Recognition of a universal stress protein by a nanobody

The target is a universal stress protein from the Brucella/Ochrobactrum group: MFKHILIATDGSELAERCVGQGLSLAQFLRCRVTVVTVTAPYSNSGIFGGMLDDDDIVVRYNQSWEKFASKVLGHAKDLANDLQVETDVVHLINPIPSDAISTAADSLRCDLIVVATHGYSGVQRLVLGSQTNEIITQAKTSVLVVR

The starting design is a nanobody: QVQLQESGGGLVQAGGSLRLSCAASGSIFFIYAMGWYRQAPGKEREFVAGIRRFGGPNYADSVKGRFTISRDNAKNTVYLQMNSLKPEDTAVYYCAVEGFYRLSGSVLTFAPYRYWGQGTQVTVSS

Computed backbone of the complex, before any changes:
Amino acid sequence: MFKHILIATDGSELAERCVGQGLSLAQFLRCRVTVVTVTAPYSNSGIFGGMLDDDDIVVRYNQSWEKFASKVLGHAKDLANDLQVETDVVHLINPIPSDAISTAADSLRCDLIVVATHGYSGVQRLVLGSQTNEIITQAKTSVLVVR
Amino acid sequence: QVQLQESGGGLVQAGGSLRLSCAASGSIFFIYAMGWYRQAPGKEREFVAGIRRFGGPNYADSVKGRFTISRDNAKNTVYLQMNSLKPEDTAVYYCAVEGFYRLSGSVLTFAPYRYWGQGTQVTVSS
Repeated sequence: MFKHILIATDGSELAERCVGQGLSLAQFLRCRVTVVTVTAPYSNSGIFGGMLDDDDIVVRYNQSWEKFASKVLGHAKDLANDLQVETDVVHLINPIPSDAISTAADSLRCDLIVVATHGYSGVQRLVLGSQTNEIITQAKTSVLVVR
Repeated sequence: QVQLQESGGGLVQAGGSLRLSCAASGSIFFIYAMGWYRQAPGKEREFVAGIRRFGGPNYADSVKGRFTISRDNAKNTVYLQMNSLKPEDTAVYYCAVEGFYRLSGSVLTFAPYRYWGQGTQVTVSS
């Protein structure tokens, strides 16, 4: 029995269906949810990247994603409230979405990750997106892929 | 906030071995990478080895084959086994941890941040 489901979304149409299906599953199972969205940092710093707090360009870039993340996560929270599913919403900035999602699931002790087959730039419906494939490969928990 | 406790440095003869360890505590959630840097006198701090939470190790060319990085996920601890040590390995070795820190704002947003240890001296005598 799943107790804590993590749902990853990039705000795409497929990801929004993924959120809806994941929340419906959580409602049926009476478990809690964390919805995560991941955006890129201003610069990609490899394994040991960092953020420059004093850089006005970096601050403005991160603030522009805050509005996007608020919209995406706000919609998920509204749907969760309508379905009476206990849900937290989280925005992560990370150059590698699969690492961010898998780290969040592990750190929050989630026992299921729900993801779409691909995001905005899916090449083929039958081919997994690179980040979804990475999540499946590296996750320590069950993964539900929504098509 | 994350606190890093390093240990295992010291004096060793060339050809010898040392094992460094670094334990992360405090706000441990969302740590996704751990590793080691070093800084010799008069030189810039350089990458030595790193290991992602969900991935294999990565090494600088100068230590590949001699050093082995590993981590204990349960203890949030990273280790650096240093074999076949050379005088040019003499440096202060710094533990580094990359994780998420909370940004100010109305949205619960986390961004990557690198935390540094205090450093531990490794001295390799000829």

All structures here are models, and every effect on binding is predicted from them rather than measured. Residues are numbered sequentially along each chain, not by an antibody scheme.

The starting binder lays CDR3 along a target strand, where its L108 and F110 form backbone hydrogen bonds to target H91 and I93. Binder F30, Y32, R53 and F54 cover the neighbouring helix around target T103, and R52 and R53 pair with target D99 and D106. Target loop residue F48 rests among binder Y37, F47, A96, E98 and R114. This design is the first incumbent, the best so far, on which edits are made.

1. The binder bearing R114E is predicted to engage the target about as tightly as the incumbent does. In CDR3, R114 lies against target F48 and hydrogen-bonds to its backbone. The glutamate touches target I47 instead, in a different pose that may make up for the loss. The edit is not kept.

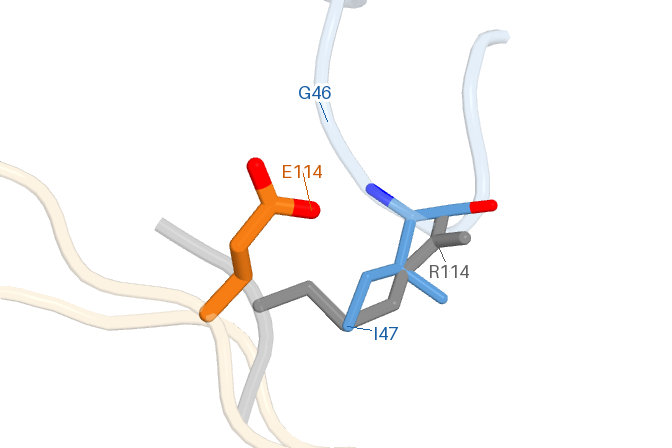
R114E beside target G46 and I47, with the old binder laid onto the new pose, the old side chain gray, the new one orange and target residues blue. Only one of the repeated predictions is pictured each time, with dashes for its possible hydrogen bonds; the discussion ignores those that don't recur across predictions.

2. In predicted binding, the E98D variant is severely impaired. E98 of CDR3 hydrogen-bonds to the backbone of target F48 and G49, whereas the variant finds no reliable placement. Aspartate keeps the charge but is one carbon shorter, and may not reach that loop.

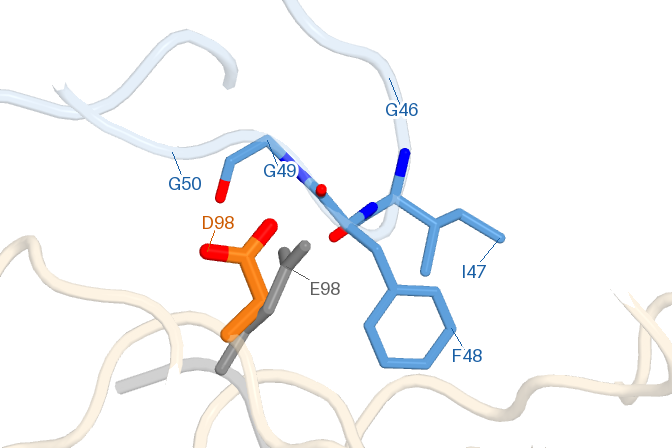
E98D near target G46 to G50, laid onto the earlier design's pose.

3. V107I, F110L and P112L together give a better predicted binder. In CDR3, the longer I107 reaches target A69 and S70, where valine made no lasting contact. L110 preserves the phenylalanine's backbone bonds and its contact with target V90 and L92, while L112 only grazes the I93 region that proline rested against. Binder Y32 and R53 gain hydrogen bonds to target D99 and S107, while binder E98 and S106 lose theirs to target G49 and E66. Added nonpolar contact may help, but no edit can be credited alone. All three pass into the new incumbent.

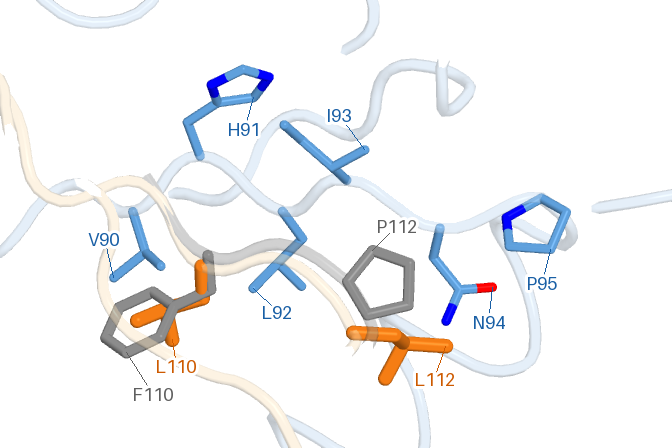
F110L and P112L beside target V90 to P95.

4. Carrying F100R, I107L and L112R, the binder is expected to bind far less well than the incumbent. No dependable pose remains. These CDR3 edits replace a ring seated against target L92, N94 and A100, reshape the contact with target A69 and S70, and add charge near target I93. Arginine probably suits such largely nonpolar surroundings poorly, though the three effects cannot be separated.

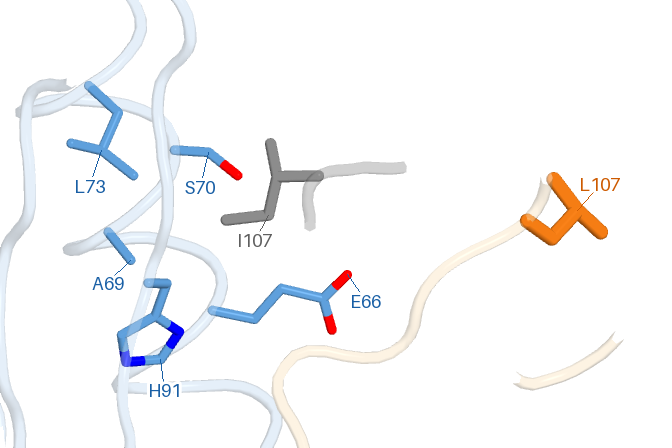
I107L near target E66, A69, S70, L73 and H91, laid onto the earlier design's pose.

5. Introduced together, R53N, F54N and T109S impair predicted binding. In CDR2, N53 reduces a salt bridge with target D106 to a hydrogen bond and gives up target T103 and S107. N54 retains only target S102 from the ring's broad footprint. In CDR3, S109 still bonds to target H91 but, lacking threonine's methyl group, leaves target W65 and I93. Each smaller side chain covers less surface, which plausibly explains the decline.

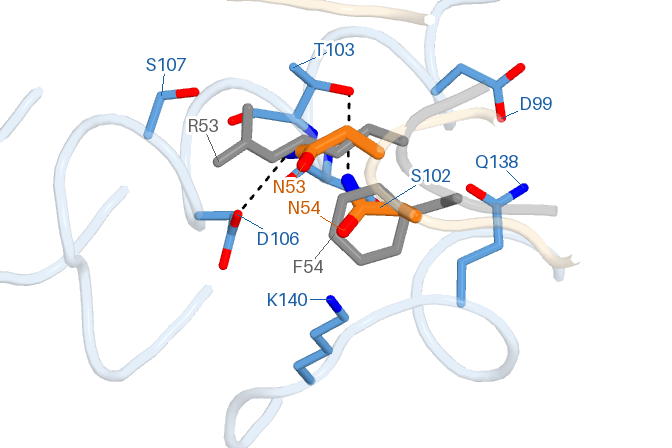
R53N and F54N beside target D99, S102, T103, D106, S107, Q138 and K140.

6. F54L, F100Y and L112W make for a worse binder in the model. L54 merely brushes target D106, where phenylalanine lay broadly across the helix. Y100 stays against target L92 and hydrogen-bonds to N94, and W112 gains a backbone bond to target I93. However, the pose shifts, binder F30 leaves target A104 and L108, and binder Y32 loses its bond to target D99. The new bonds apparently do not repay these losses.

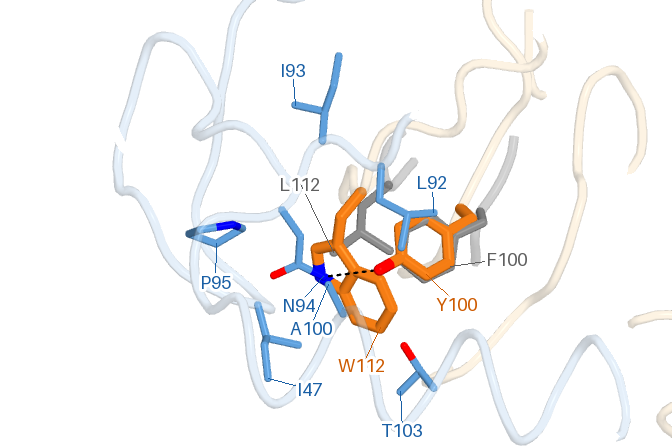
F100Y and L112W among target I47, L92 to P95, A100 and T103.

7. The binder bearing F100L is predicted to hold the target far less tightly than the incumbent does. F100 sits between the target's strand and helix, against L92, N94 and A100, and with leucine the binder has no convincing placement. Hydrophobicity alone seems insufficient. A flat ring may be needed, since tyrosine at least retained a pose in design 6.

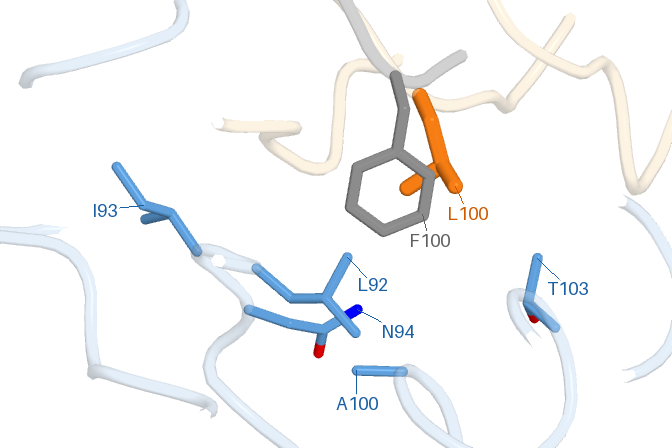
F100L beside target L92, I93, N94, A100 and T103.

8. Computed binding of the R52F variant is greatly impaired. R52 in CDR2 forms a salt bridge with target D99, and the model cannot place the variant with confidence. A phenyl ring offers the carboxylate neither a countercharge nor a hydrogen bond donor, the likely cause.

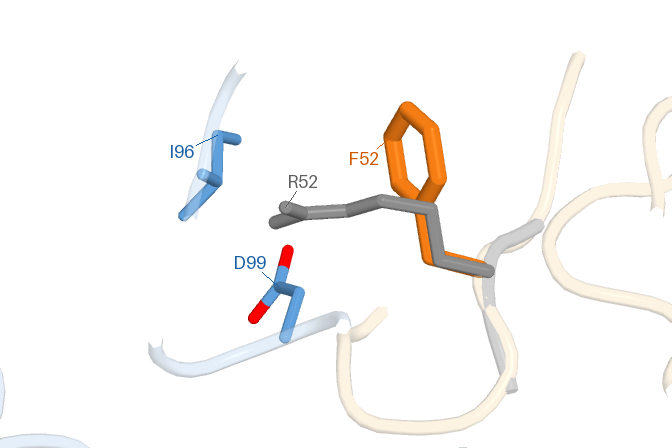
R52F near target I96 and D99, laid onto the earlier design's pose.

9. F30M, T109L and A111Y give a much worse predicted binder, with no settled pose. The edits remove the CDR1 ring lying against target A104, S107 and L108, delete the hydroxyl that bonds to target H91, and put a large ring where alanine meets target I93. Lost contact or crowding could each be responsible.

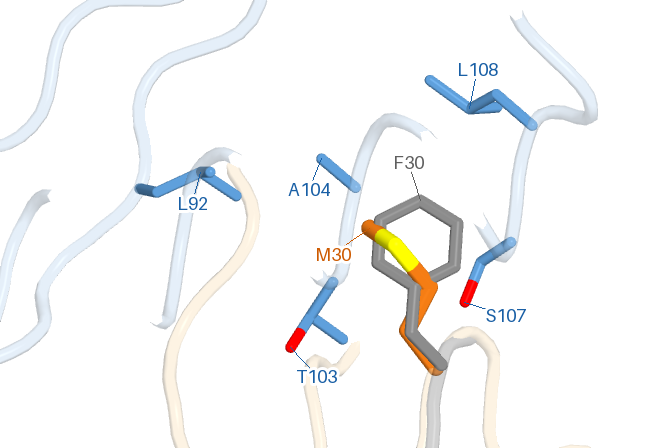
F30M beside target L92, T103, A104, S107 and L108.

10. Carrying E98K, the binder improves on the incumbent in predicted binding. By this stage E98 has no lasting target contact, whereas lysine forms a salt bridge with target D99. The pose shifts: binder Y32 moves from target D99 to T103 and D106, hydrogen-bonding to the latter, and binder F30 releases target A104 and L108. A long, positive side chain evidently suits this acidic neighbourhood, which the short, negative aspartate of design 2 could not exploit. This design becomes the incumbent.

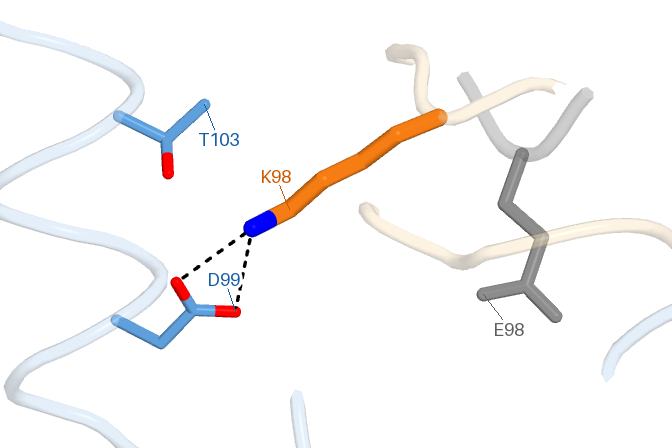
E98K beside target D99 and T103.

11. L112P, a return to the starting residue, impairs modelled binding. In the incumbent's shifted pose, L112 makes backbone hydrogen bonds to target I93 and N94 and lies against target D99, A100 and T103. Proline touches only I93, and the binder docks differently. Proline has no amide hydrogen and little reach, so it probably costs both strand pairing and helix contact.

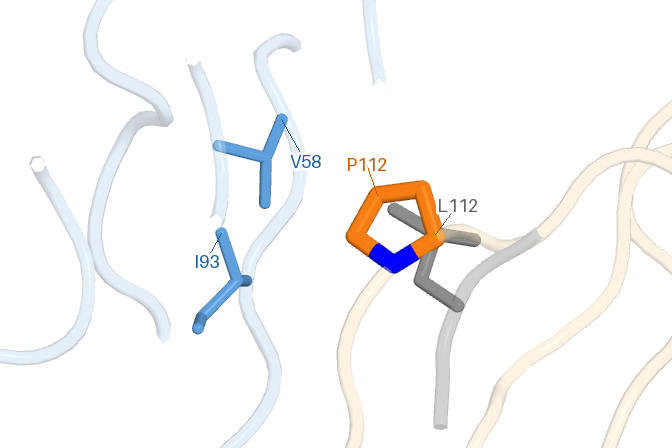
L112P near target V58 and I93, with the old binder laid onto the new pose.

12. L103R, I107V and A111G make for a far worse predicted binder, one without a trustworthy pose. Of these CDR3 residues, L103 and A111 only skim the target, whereas I107 nestles against target E66, A69, S70 and H91. Shortening it may matter, as may the added charge or glycine's flexibility. The contacts do not decide among them.

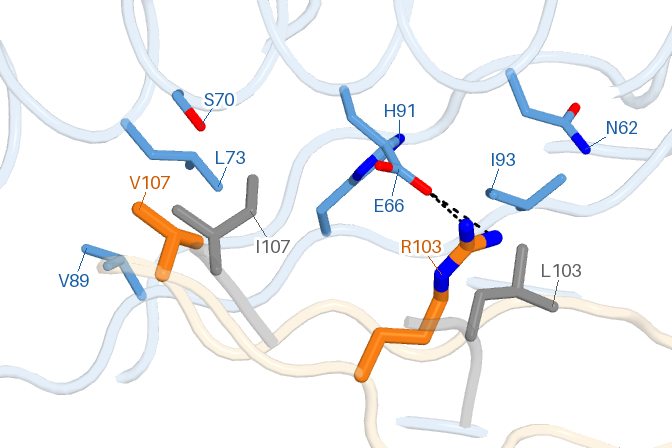
I107V and L103R among target N62, E66, S70, L73, V89, H91 and I93.

13. The binder bearing F54N, Y113F and Y115D is expected to engage the target much less tightly than the incumbent does, and its placement is uncertain. F54 now rests against target R109, while the two CDR3 tyrosines meet target F48, with Y113 also touching I47. The variant loses two rings and a hydroxyl and brings a charge toward that hydrophobic loop, any of which could contribute.

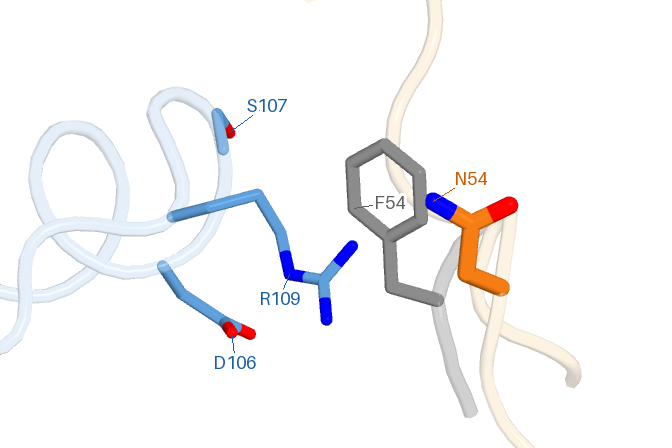
F54N near target D106, S107 and R109, laid onto the earlier design's pose.

14. Predicted binding of the L108Q variant is sharply impaired. Binder L108 in CDR3 lies against target V90 and pairs its backbone with H91. Glutamine keeps the backbone bond but trades V90 for a hydrogen bond to target S70, in a different pose. A polar link seems a poor substitute for nonpolar contact here.

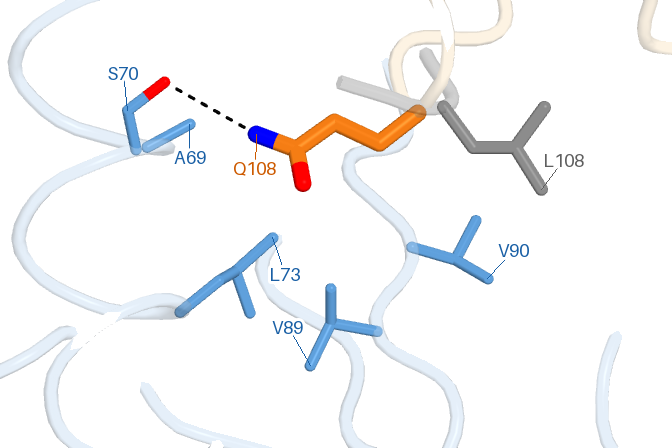
L108Q beside target A69, S70, L73, V89 and V90.

15. Y113T gives a much worse binder in the model. The tyrosine covers target I47 and F48, while threonine makes no persistent contact and is probably too short to reach them. The pose shifts, and binder Y32 leaves target T103 and D106. Some earlier contacts return, including the bridge from binder R52 to target D99, without making up the loss.

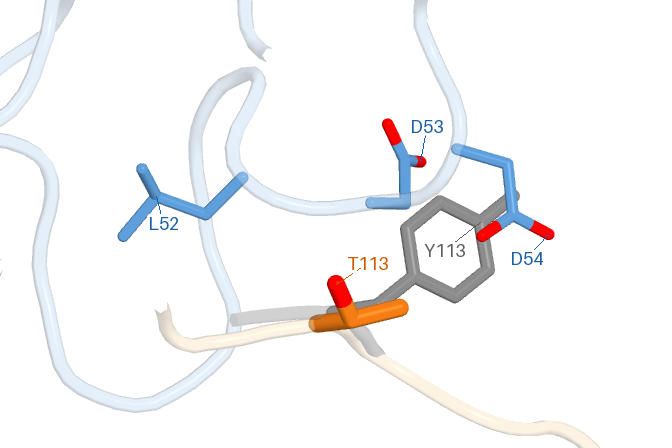
Y113T near target L52, D53 and D54, with the old binder laid onto the new pose.

16. Carrying G105H, the binder falls far below the incumbent in predicted binding. G105 in CDR3 only grazes target E66, and histidine holds no contact. The pose shifts, again taking binder Y32 away from target T103 and D106. The glycine's own contact explains little, but it may permit a loop conformation that histidine disfavors.

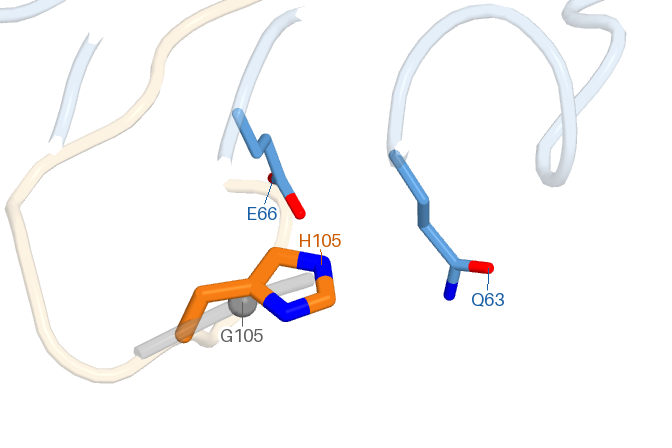
G105H beside target Q63 and E66.

17. S106A greatly impairs predicted binding. Binder S106 in CDR3 hydrogen-bonds to target E66 through both side chain and backbone, and alanine keeps neither link. The pose shifts, with binder R53 and F54 regaining helix contacts while Y32 loses its own. The hydroxyl probably helps fasten this part of the loop to the carboxylate.

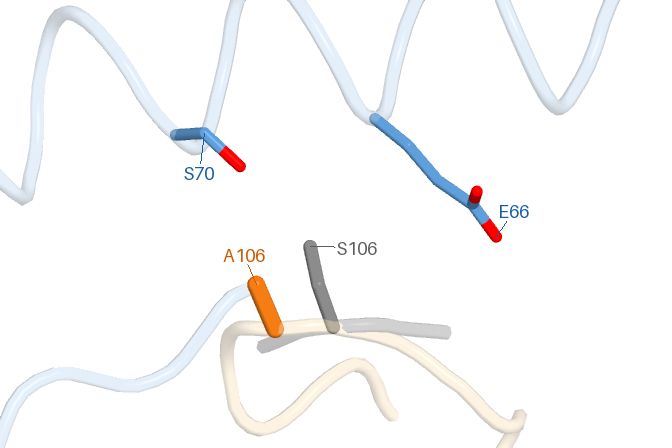
S106A beside target E66 and S70.

The best design overall is design 10, which carries E98K, V107I, F110L and P112L: QVQLQESGGGLVQAGGSLRLSCAASGSIFFIYAMGWYRQAPGKEREFVAGIRRFGGPNYADSVKGRFTISRDNAKNTVYLQMNSLKPEDTAVYYCAVKGFYRLSGSILTLALYRYWGQGTQVTVSS

It is predicted to bind far better than the starting design, with moderate confidence in the modelled interface.

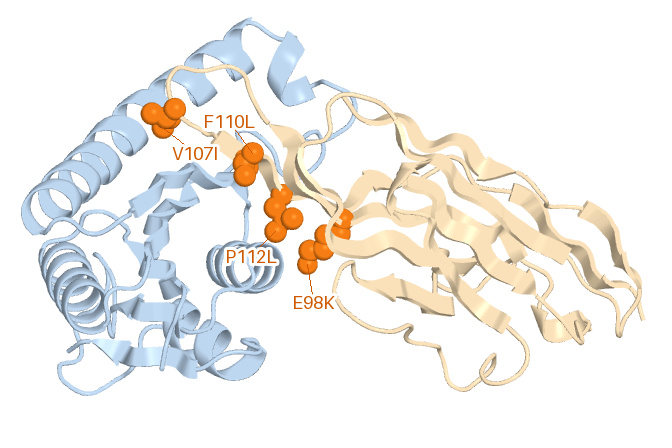
The whole final complex, with the target pale blue, the binder pale orange and the side chains that differ from the start as orange spheres.

The predictions favor a binder whose CDR3 pairs with the target strand at H91 and I93 through the backbone of positions 108, 110 and 112. They prefer leucine to glutamine at 108, against target V90, and leucine to proline at 112. I107, T109 and L110 fill out this surface, though none is tested alone. Aromatic rings are favored at binder 100, beside target L92, and at 113, against the target's I47 and F48 loop.

The target's acidic residues call for matching partners: K98 for target D99, R52 and Y32 for target D106 in the final pose, and the binder's S106 hydroxyl for target E66. Binder 105 is best left as glycine. The predictions argue against shrinking the contacting rings, removing partners of the carboxylates, and exchanging nonpolar contact along the strand for a polar side chain.